Q: The target is a PRC-barrel domain containing protein from Streptomyces, possibly just one domain of it: MTYRAGVWVFDRASGRVGKVLRDGEGPDRVLIMSASGIAWQAEAVGLRLATPAERASADDGRVEG

The starting binder is a nanobody: QVQLQESGGGLVQAGGSLRLSCAASGRTSSTYQMGWFRQAPGKEREFVATVLLSDGLMVYADFVKGRFTLSRDNAKNMVYLQMNSLKPEDTAVYYCGASANKLLVIPERYYDYWGQGTQVTVSS

In silico complex, binder last:
Amino acid sequence: MTYRAGVWVFDRASGRVGKVLRDGEGPDRVLIMSASGIAWQAEAVGLRLATPAERASADDGRVEG
Amino acid sequence: QVQLQESGGGLVQAGGSLRLSCAASGRTSSTYQMGWFRQAPGKEREFVATVLLSDGLMVYADFVKGRFTLSRDNAKNMVYLQMNSLKPEDTAVYYCGASANKLLVIPERYYDYWGQGTQVTVSS
């Protein structure tokens, strides 16, 4: 499954919500950025579209650490 | 702890190119990413590009649009910003920043160390 840049997704592996920036390193990877400006790479298979509620609370989706 | 030294700035005509360098020294073992920001007079410091030093994963600001290329030389603790197709609006002081975050971070508040900056001036 391929996601366009700008689409909000939920990453099942990390439990995080963020916006797709671009394809990640390799064919099955996606680069995602939280509302707080932290970016991470996720497996495309583990993503789904964020719900309206999740998207509405995206400012709370920051990555700890 | 960590010292950053930028170089490569200068005066160039619009359409020209410059290559900025940033050398990291000191206690670099806990520095996981290095990036570039810029600040024009009267403006806030603006994100340009960053790279995770472990795997080379990179993010660029939207305004870059393929004109700038970030690269690294791990053996020398260096990152470089190749700046092509320069425009007068690229005129700014360019700063190298370093972060202990293991994930890519874009806002300047996540960067722990900064260089003194190098001036880039693009004339029309």

Where do they meet?

A: Numbering each chain sequentially, without an antibody scheme, the binder's CDR3 lies along target Met33 to Ala39, pairing backbones with Gly37 and Ala39. CDR2 reaches target Arg22, Glu25 and Gln41. All structures and binding effects here are model predictions, and experiments might disagree.

Q: Binder Leu103 rests against target Ile38. Is the L103G mutant's binding stronger or weaker?

A: Weaker, by prediction, so the starting design remains our template, the best so far. The mutant has no reliable pose. Glycine probably costs both the packing and some loop rigidity.

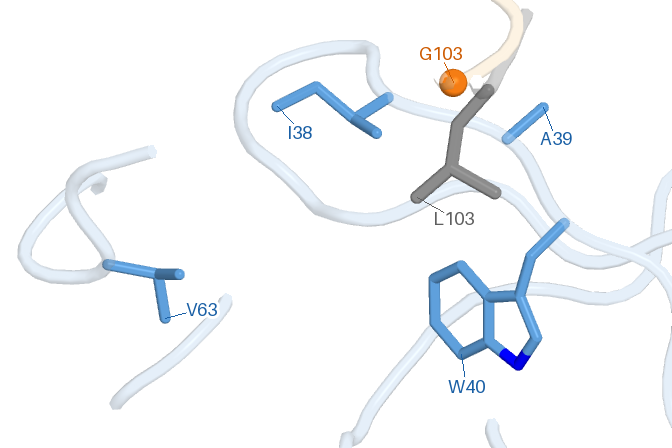
L103G near target Ile38, Ala39 and Trp40, with the old residue gray, the new orange and the target blue. In every panel, a dashed line is a polar contact in that particular model; the discussion ignores those that don't recur across predictions.

Q: Binder Ile106 touches target Met33 and shares a backbone hydrogen bond with Gly37. Tighter or looser after I106V?

A: Tighter in the model, and I106V joins the template. Valine keeps both contacts, so they don't explain the gain. A branched side chain one carbon smaller may simply fit more comfortably.

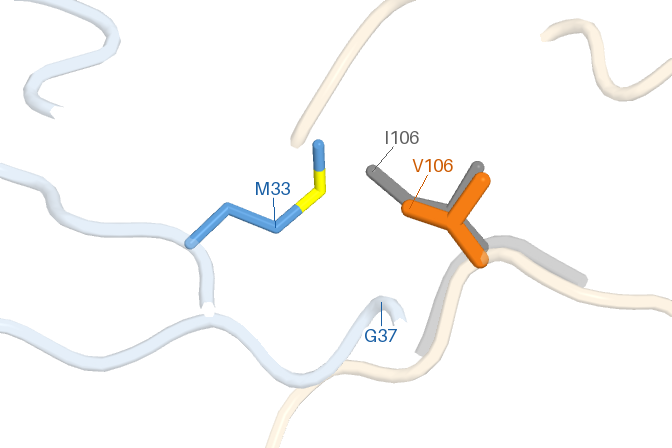
I106V beside target Met33 and Gly37.

Q: In this template, binder Leu57 lies against target Leu31 and Gln41. Does L57I impair binding?

A: Yes, predicted binding suffers, and leucine stays. No dependable pose emerges. Isoleucine branches closer to the backbone, which may suit this spot poorly.

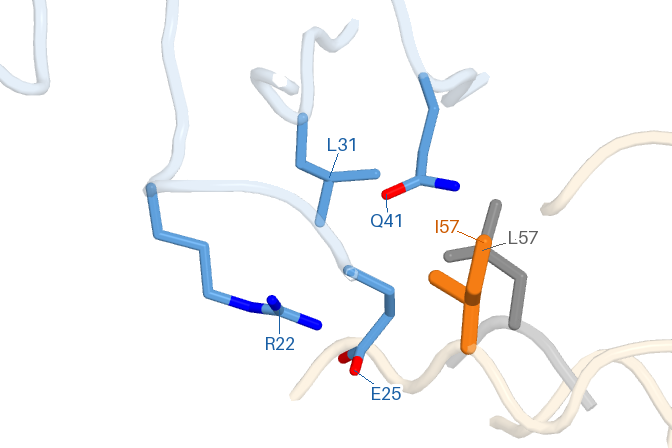
L57I among target Arg22, Glu25, Leu31 and Gln41.

Q: Binder Pro107 sits against target Gly37. Is P107K deleterious?

A: No, it is predicted to be highly advantageous, and it is carried forward. Lys107 contacts target Ser36 as well as Gly37, and binder Val106 now nestles against Gly37 too. Replacing the rigid proline probably lets CDR3 settle more closely onto this turn.

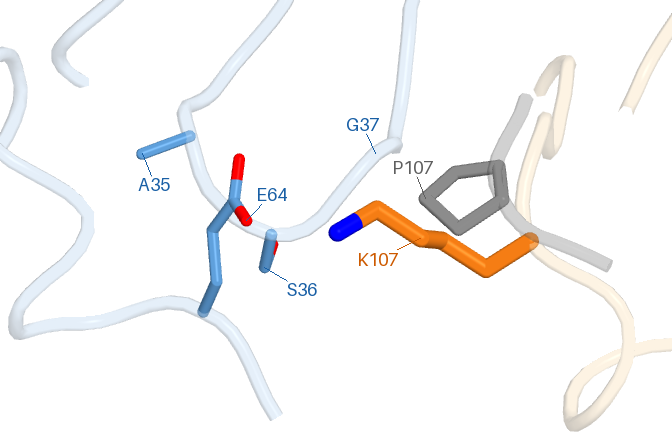
P107K near target Ala35, Ser36 and Gly37.

Q: Binder Leu104 packs against target Ala39, and their backbones hydrogen-bond. Stronger or weaker with L104I?

A: Computed binding is weaker, so Leu104 stays. Both contacts survive, leaving the cause unclear, though branching next to the paired backbone may be awkward.

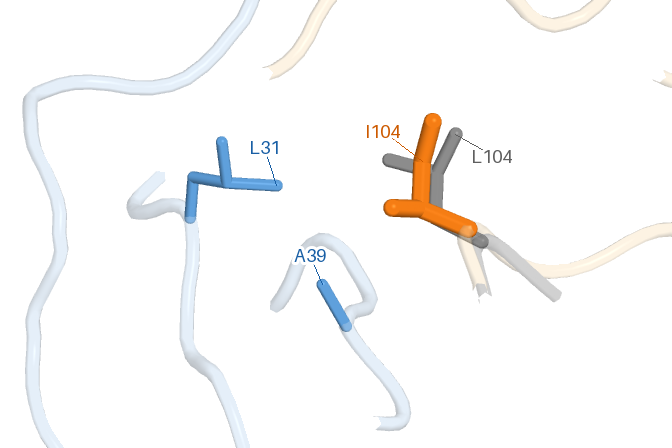
L104I beside target Leu31 and Ala39.

Q: Binder Arg109 hydrogen-bonds to the backbone of target Ser36. Tighter or looser after R109T?

A: Neither, really, in the prediction, and the template is unchanged. Threonine makes no lasting contact with the target, suggesting that arginine's bond adds little.

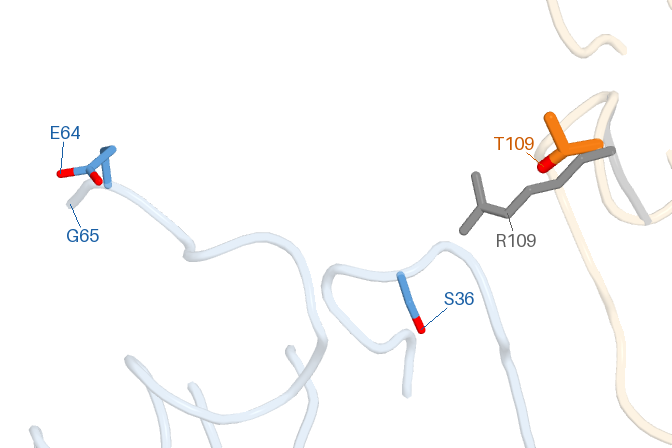
R109T with target Ser36, Glu64 and Gly65.

Q: Binder Met58 hydrogen-bonds through its backbone to target Arg22. Does M58T impair binding?

A: No, modelled binding is left intact, though the template keeps methionine. Threonine makes the same bond, as one might expect when the main chain supplies it.

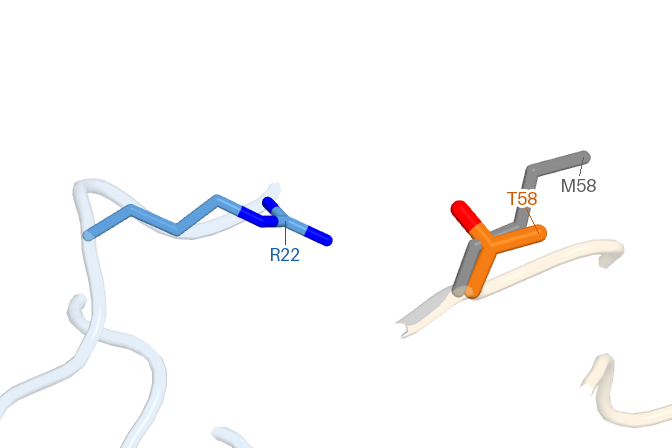
M58T beside target Arg22.

Q: Binder Leu57 currently leans on target Glu25 and Gln41. Is L57V deleterious?

A: Yes, according to the model, so it is dropped. Valine keeps target Gln41 but loses Glu25, while binder Val59 picks up target Leu21. Shorter reach may matter, as may the early branching that valine shares with isoleucine.

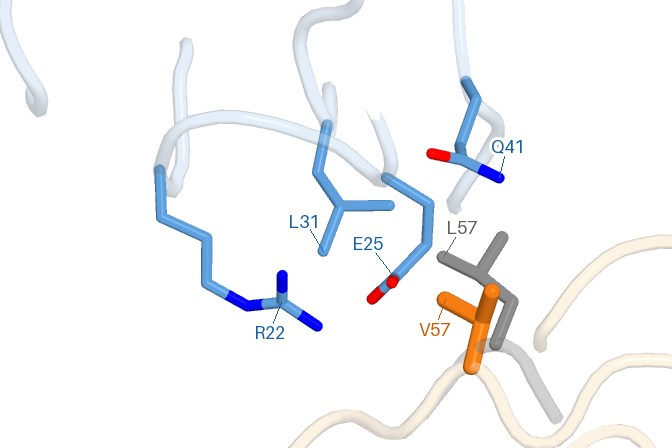
L57V among target Arg22, Glu25, Leu31 and Gln41.

Q: Back to binder Leu104, paired with target Ala39. Which word fits L104F, stronger or weaker?

A: Much weaker, as predicted binding goes, and leucine is retained. The mutant cannot be placed with confidence. The bulky ring may crowd the interface and disturb the backbone pairing.

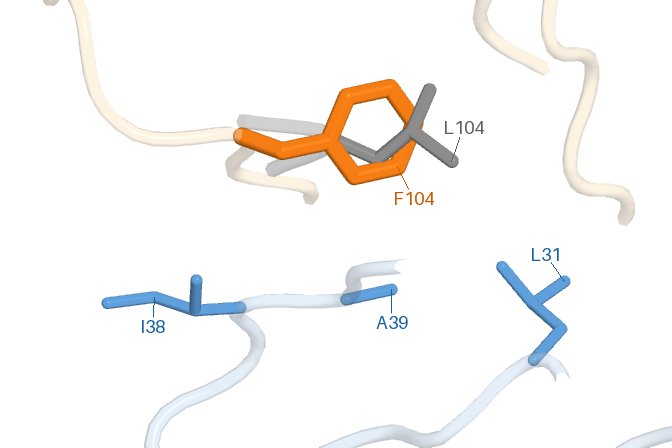
L104F laid onto the template's pose, with target Leu31, Ile38 and Ala39.

Q: Binder Val105 only grazes target Gly37 and Ile38. Tighter or looser after V105L?

A: Far looser in the model, so valine stays. Leucine also just brushes those residues. Binder Val59 gains target Leu21, and binder Arg109 loses its bond to target Ser36, but R109T suggests that loss is cheap. The contacts leave the drop unexplained; perhaps valine helps hold CDR3 in shape.

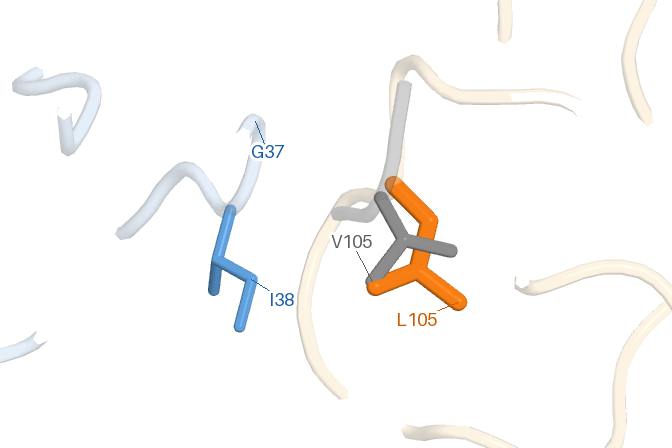
V105L near target Gly37 and Ile38.

Q: Binder Leu103 still rests on target Ile38. Does L103E impair binding?

A: No, it improves predicted binding and enters the template. Glu103 keeps the packing and adds a salt bridge to target Arg16, while binder Tyr110 gains contact with target Gly37. Glutamate seems to offer both a carbon stem for packing and a complementary charge, whereas glycine offers neither.

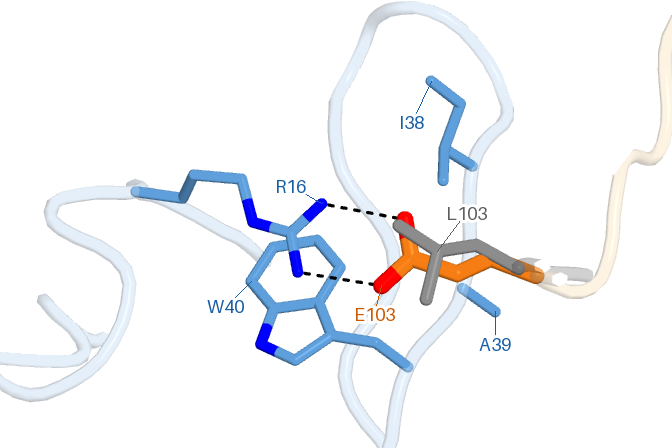
L103E with target Arg16, Ile38, Ala39 and Trp40.

Q: Binder Lys107 now hydrogen-bonds to the backbone of target Ala35 and lies against Ser36 and Gly37. Is the reversion K107P deleterious?

A: Yes, severely so in the prediction, and lysine stays. Proline touches only target Gly37. Binder Val106 loses its packing there, and binder Tyr110 loses both its hydrogen bond and its packing with target Ser36. This supports the idea that position 107 affects how its neighbours sit.

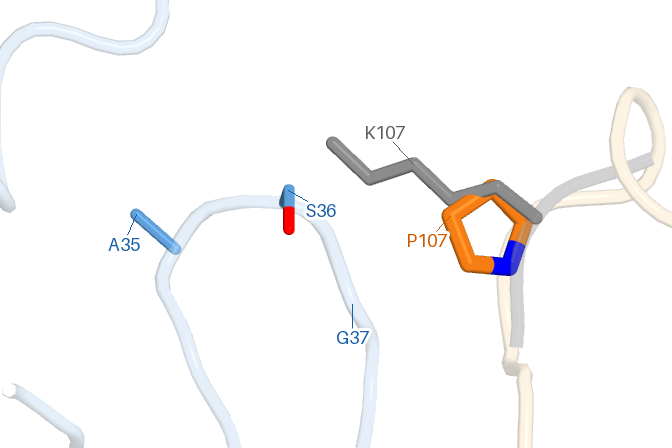
K107P beside target Ala35, Ser36 and Gly37.

Q: R109V replaces the binder arginine that bonds to target Ser36's backbone. Stronger or weaker?

A: Neither; computed binding is about equal, and the template stands. Like threonine, valine finds no steady partner on the target and apparently needs none.

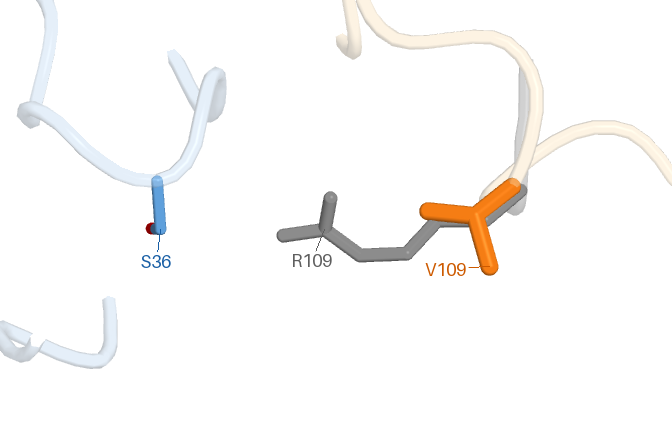
R109V near target Ser36.

Q: Binder Val105 skims target Gly37 and Ile38. Does V105R make binding tighter or looser?

A: Looser, the model predicts, so it is not kept. Arg105 packs against target Ile38, but binder Glu103 loses that contact, and binder Tyr110 no longer packs against target Ser36 and Gly37. The long side chain seems to gain its contact at its neighbours' expense.

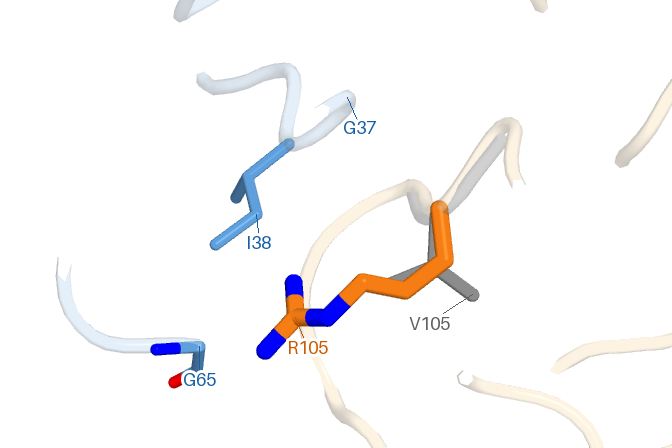
V105R with target Gly37, Ile38 and Gly65.

Q: With binder Leu57 against target Glu25 and Gln41, does L57I impair the present template's binding?

A: Yes, predicted binding is impaired here too, and leucine remains. Isoleucine holds target Glu25 but loses Gln41, while binder Val59 gains target Leu21. Like valine, it keeps only part of leucine's footprint, which points to shape mattering beyond hydrophobicity.

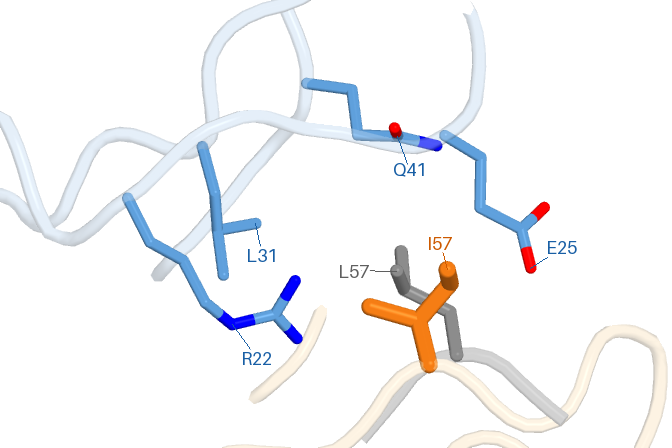
L57I with target Arg22, Glu25, Leu31 and Gln41.

Q: Binder Tyr110 covers target Ser36, Gly37 and Ile38, and hydrogen-bonds to Ser36's backbone. Is Y110D deleterious?

A: Yes, the predicted loss is large, so tyrosine stays. There is no trustworthy pose for this mutant. A short, charged aspartate probably cannot replace the ring's broad packing surface.

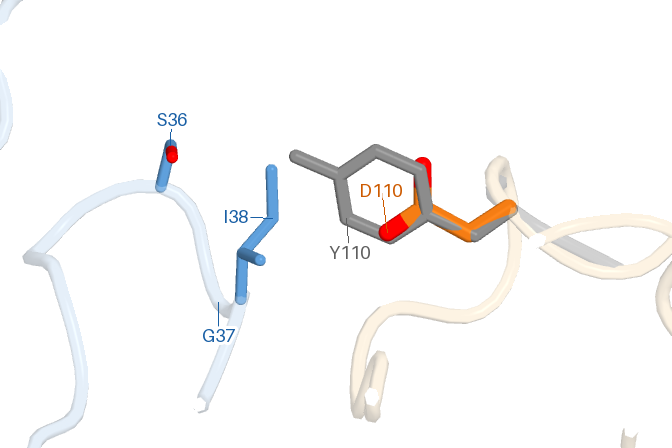
Y110D laid onto the template's pose, with target Ser36, Gly37 and Ile38.

Q: R109F puts a ring in place of the binder arginine bonded to target Ser36. Stronger or weaker?

A: About equal by prediction, so arginine is kept. Phenylalanine forms no persistent target contact, again suggesting that this side chain contributes little.

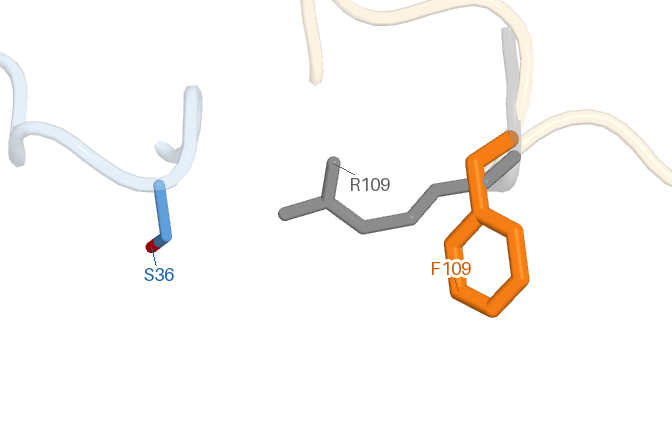
R109F near target Ser36.

Q: Which design comes out best overall?

A: The one carrying the mutations L103E, I106V and P107K: QVQLQESGGGLVQAGGSLRLSCAASGRTSSTYQMGWFRQAPGKEREFVATVLLSDGLMVYADFVKGRFTLSRDNAKNMVYLQMNSLKPEDTAVYYCGASANKELVVKERYYDYWGQGTQVTVSS

It is predicted to bind far better than the starting nanobody, although confidence in its modelled interface is moderate.

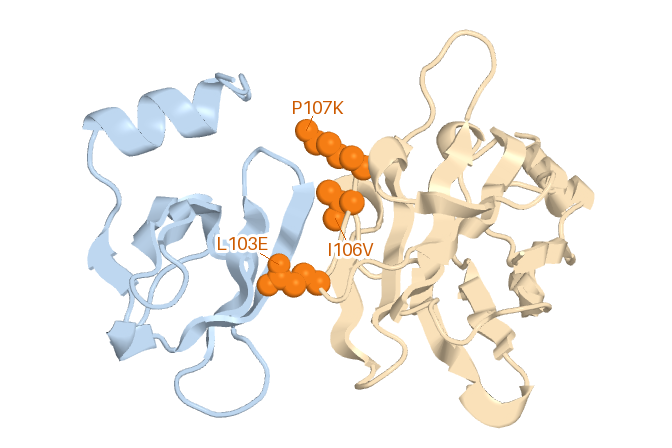
The final complex, with the target pale blue, the binder pale orange and the side chains from L103E, I106V and P107K as orange spheres.

Q: What does this target want from a binder?

A: The predictions favor a CDR3 that pairs backbones with target Ala39 and Gly37, using leucine at binder position 104 and a compact valine at 106. Around that pairing, they favor glutamate at 103 to meet target Arg16 and Ile38, lysine at 107 along the target's Ala35 to Gly37 turn, and tyrosine at 110 to cover target Ser36 to Ile38. In CDR2, Leu57 is preferred for spanning target Glu25 and Gln41.

On the binder, they disfavor glycine at 103, proline at 107, aspartate at 110, isoleucine or valine at 57, and isoleucine or phenylalanine at 104. Val105 is best left unenlarged, despite its light contact. Position 58 tolerates threonine, and 109 accepts quite different side chains with little predicted effect.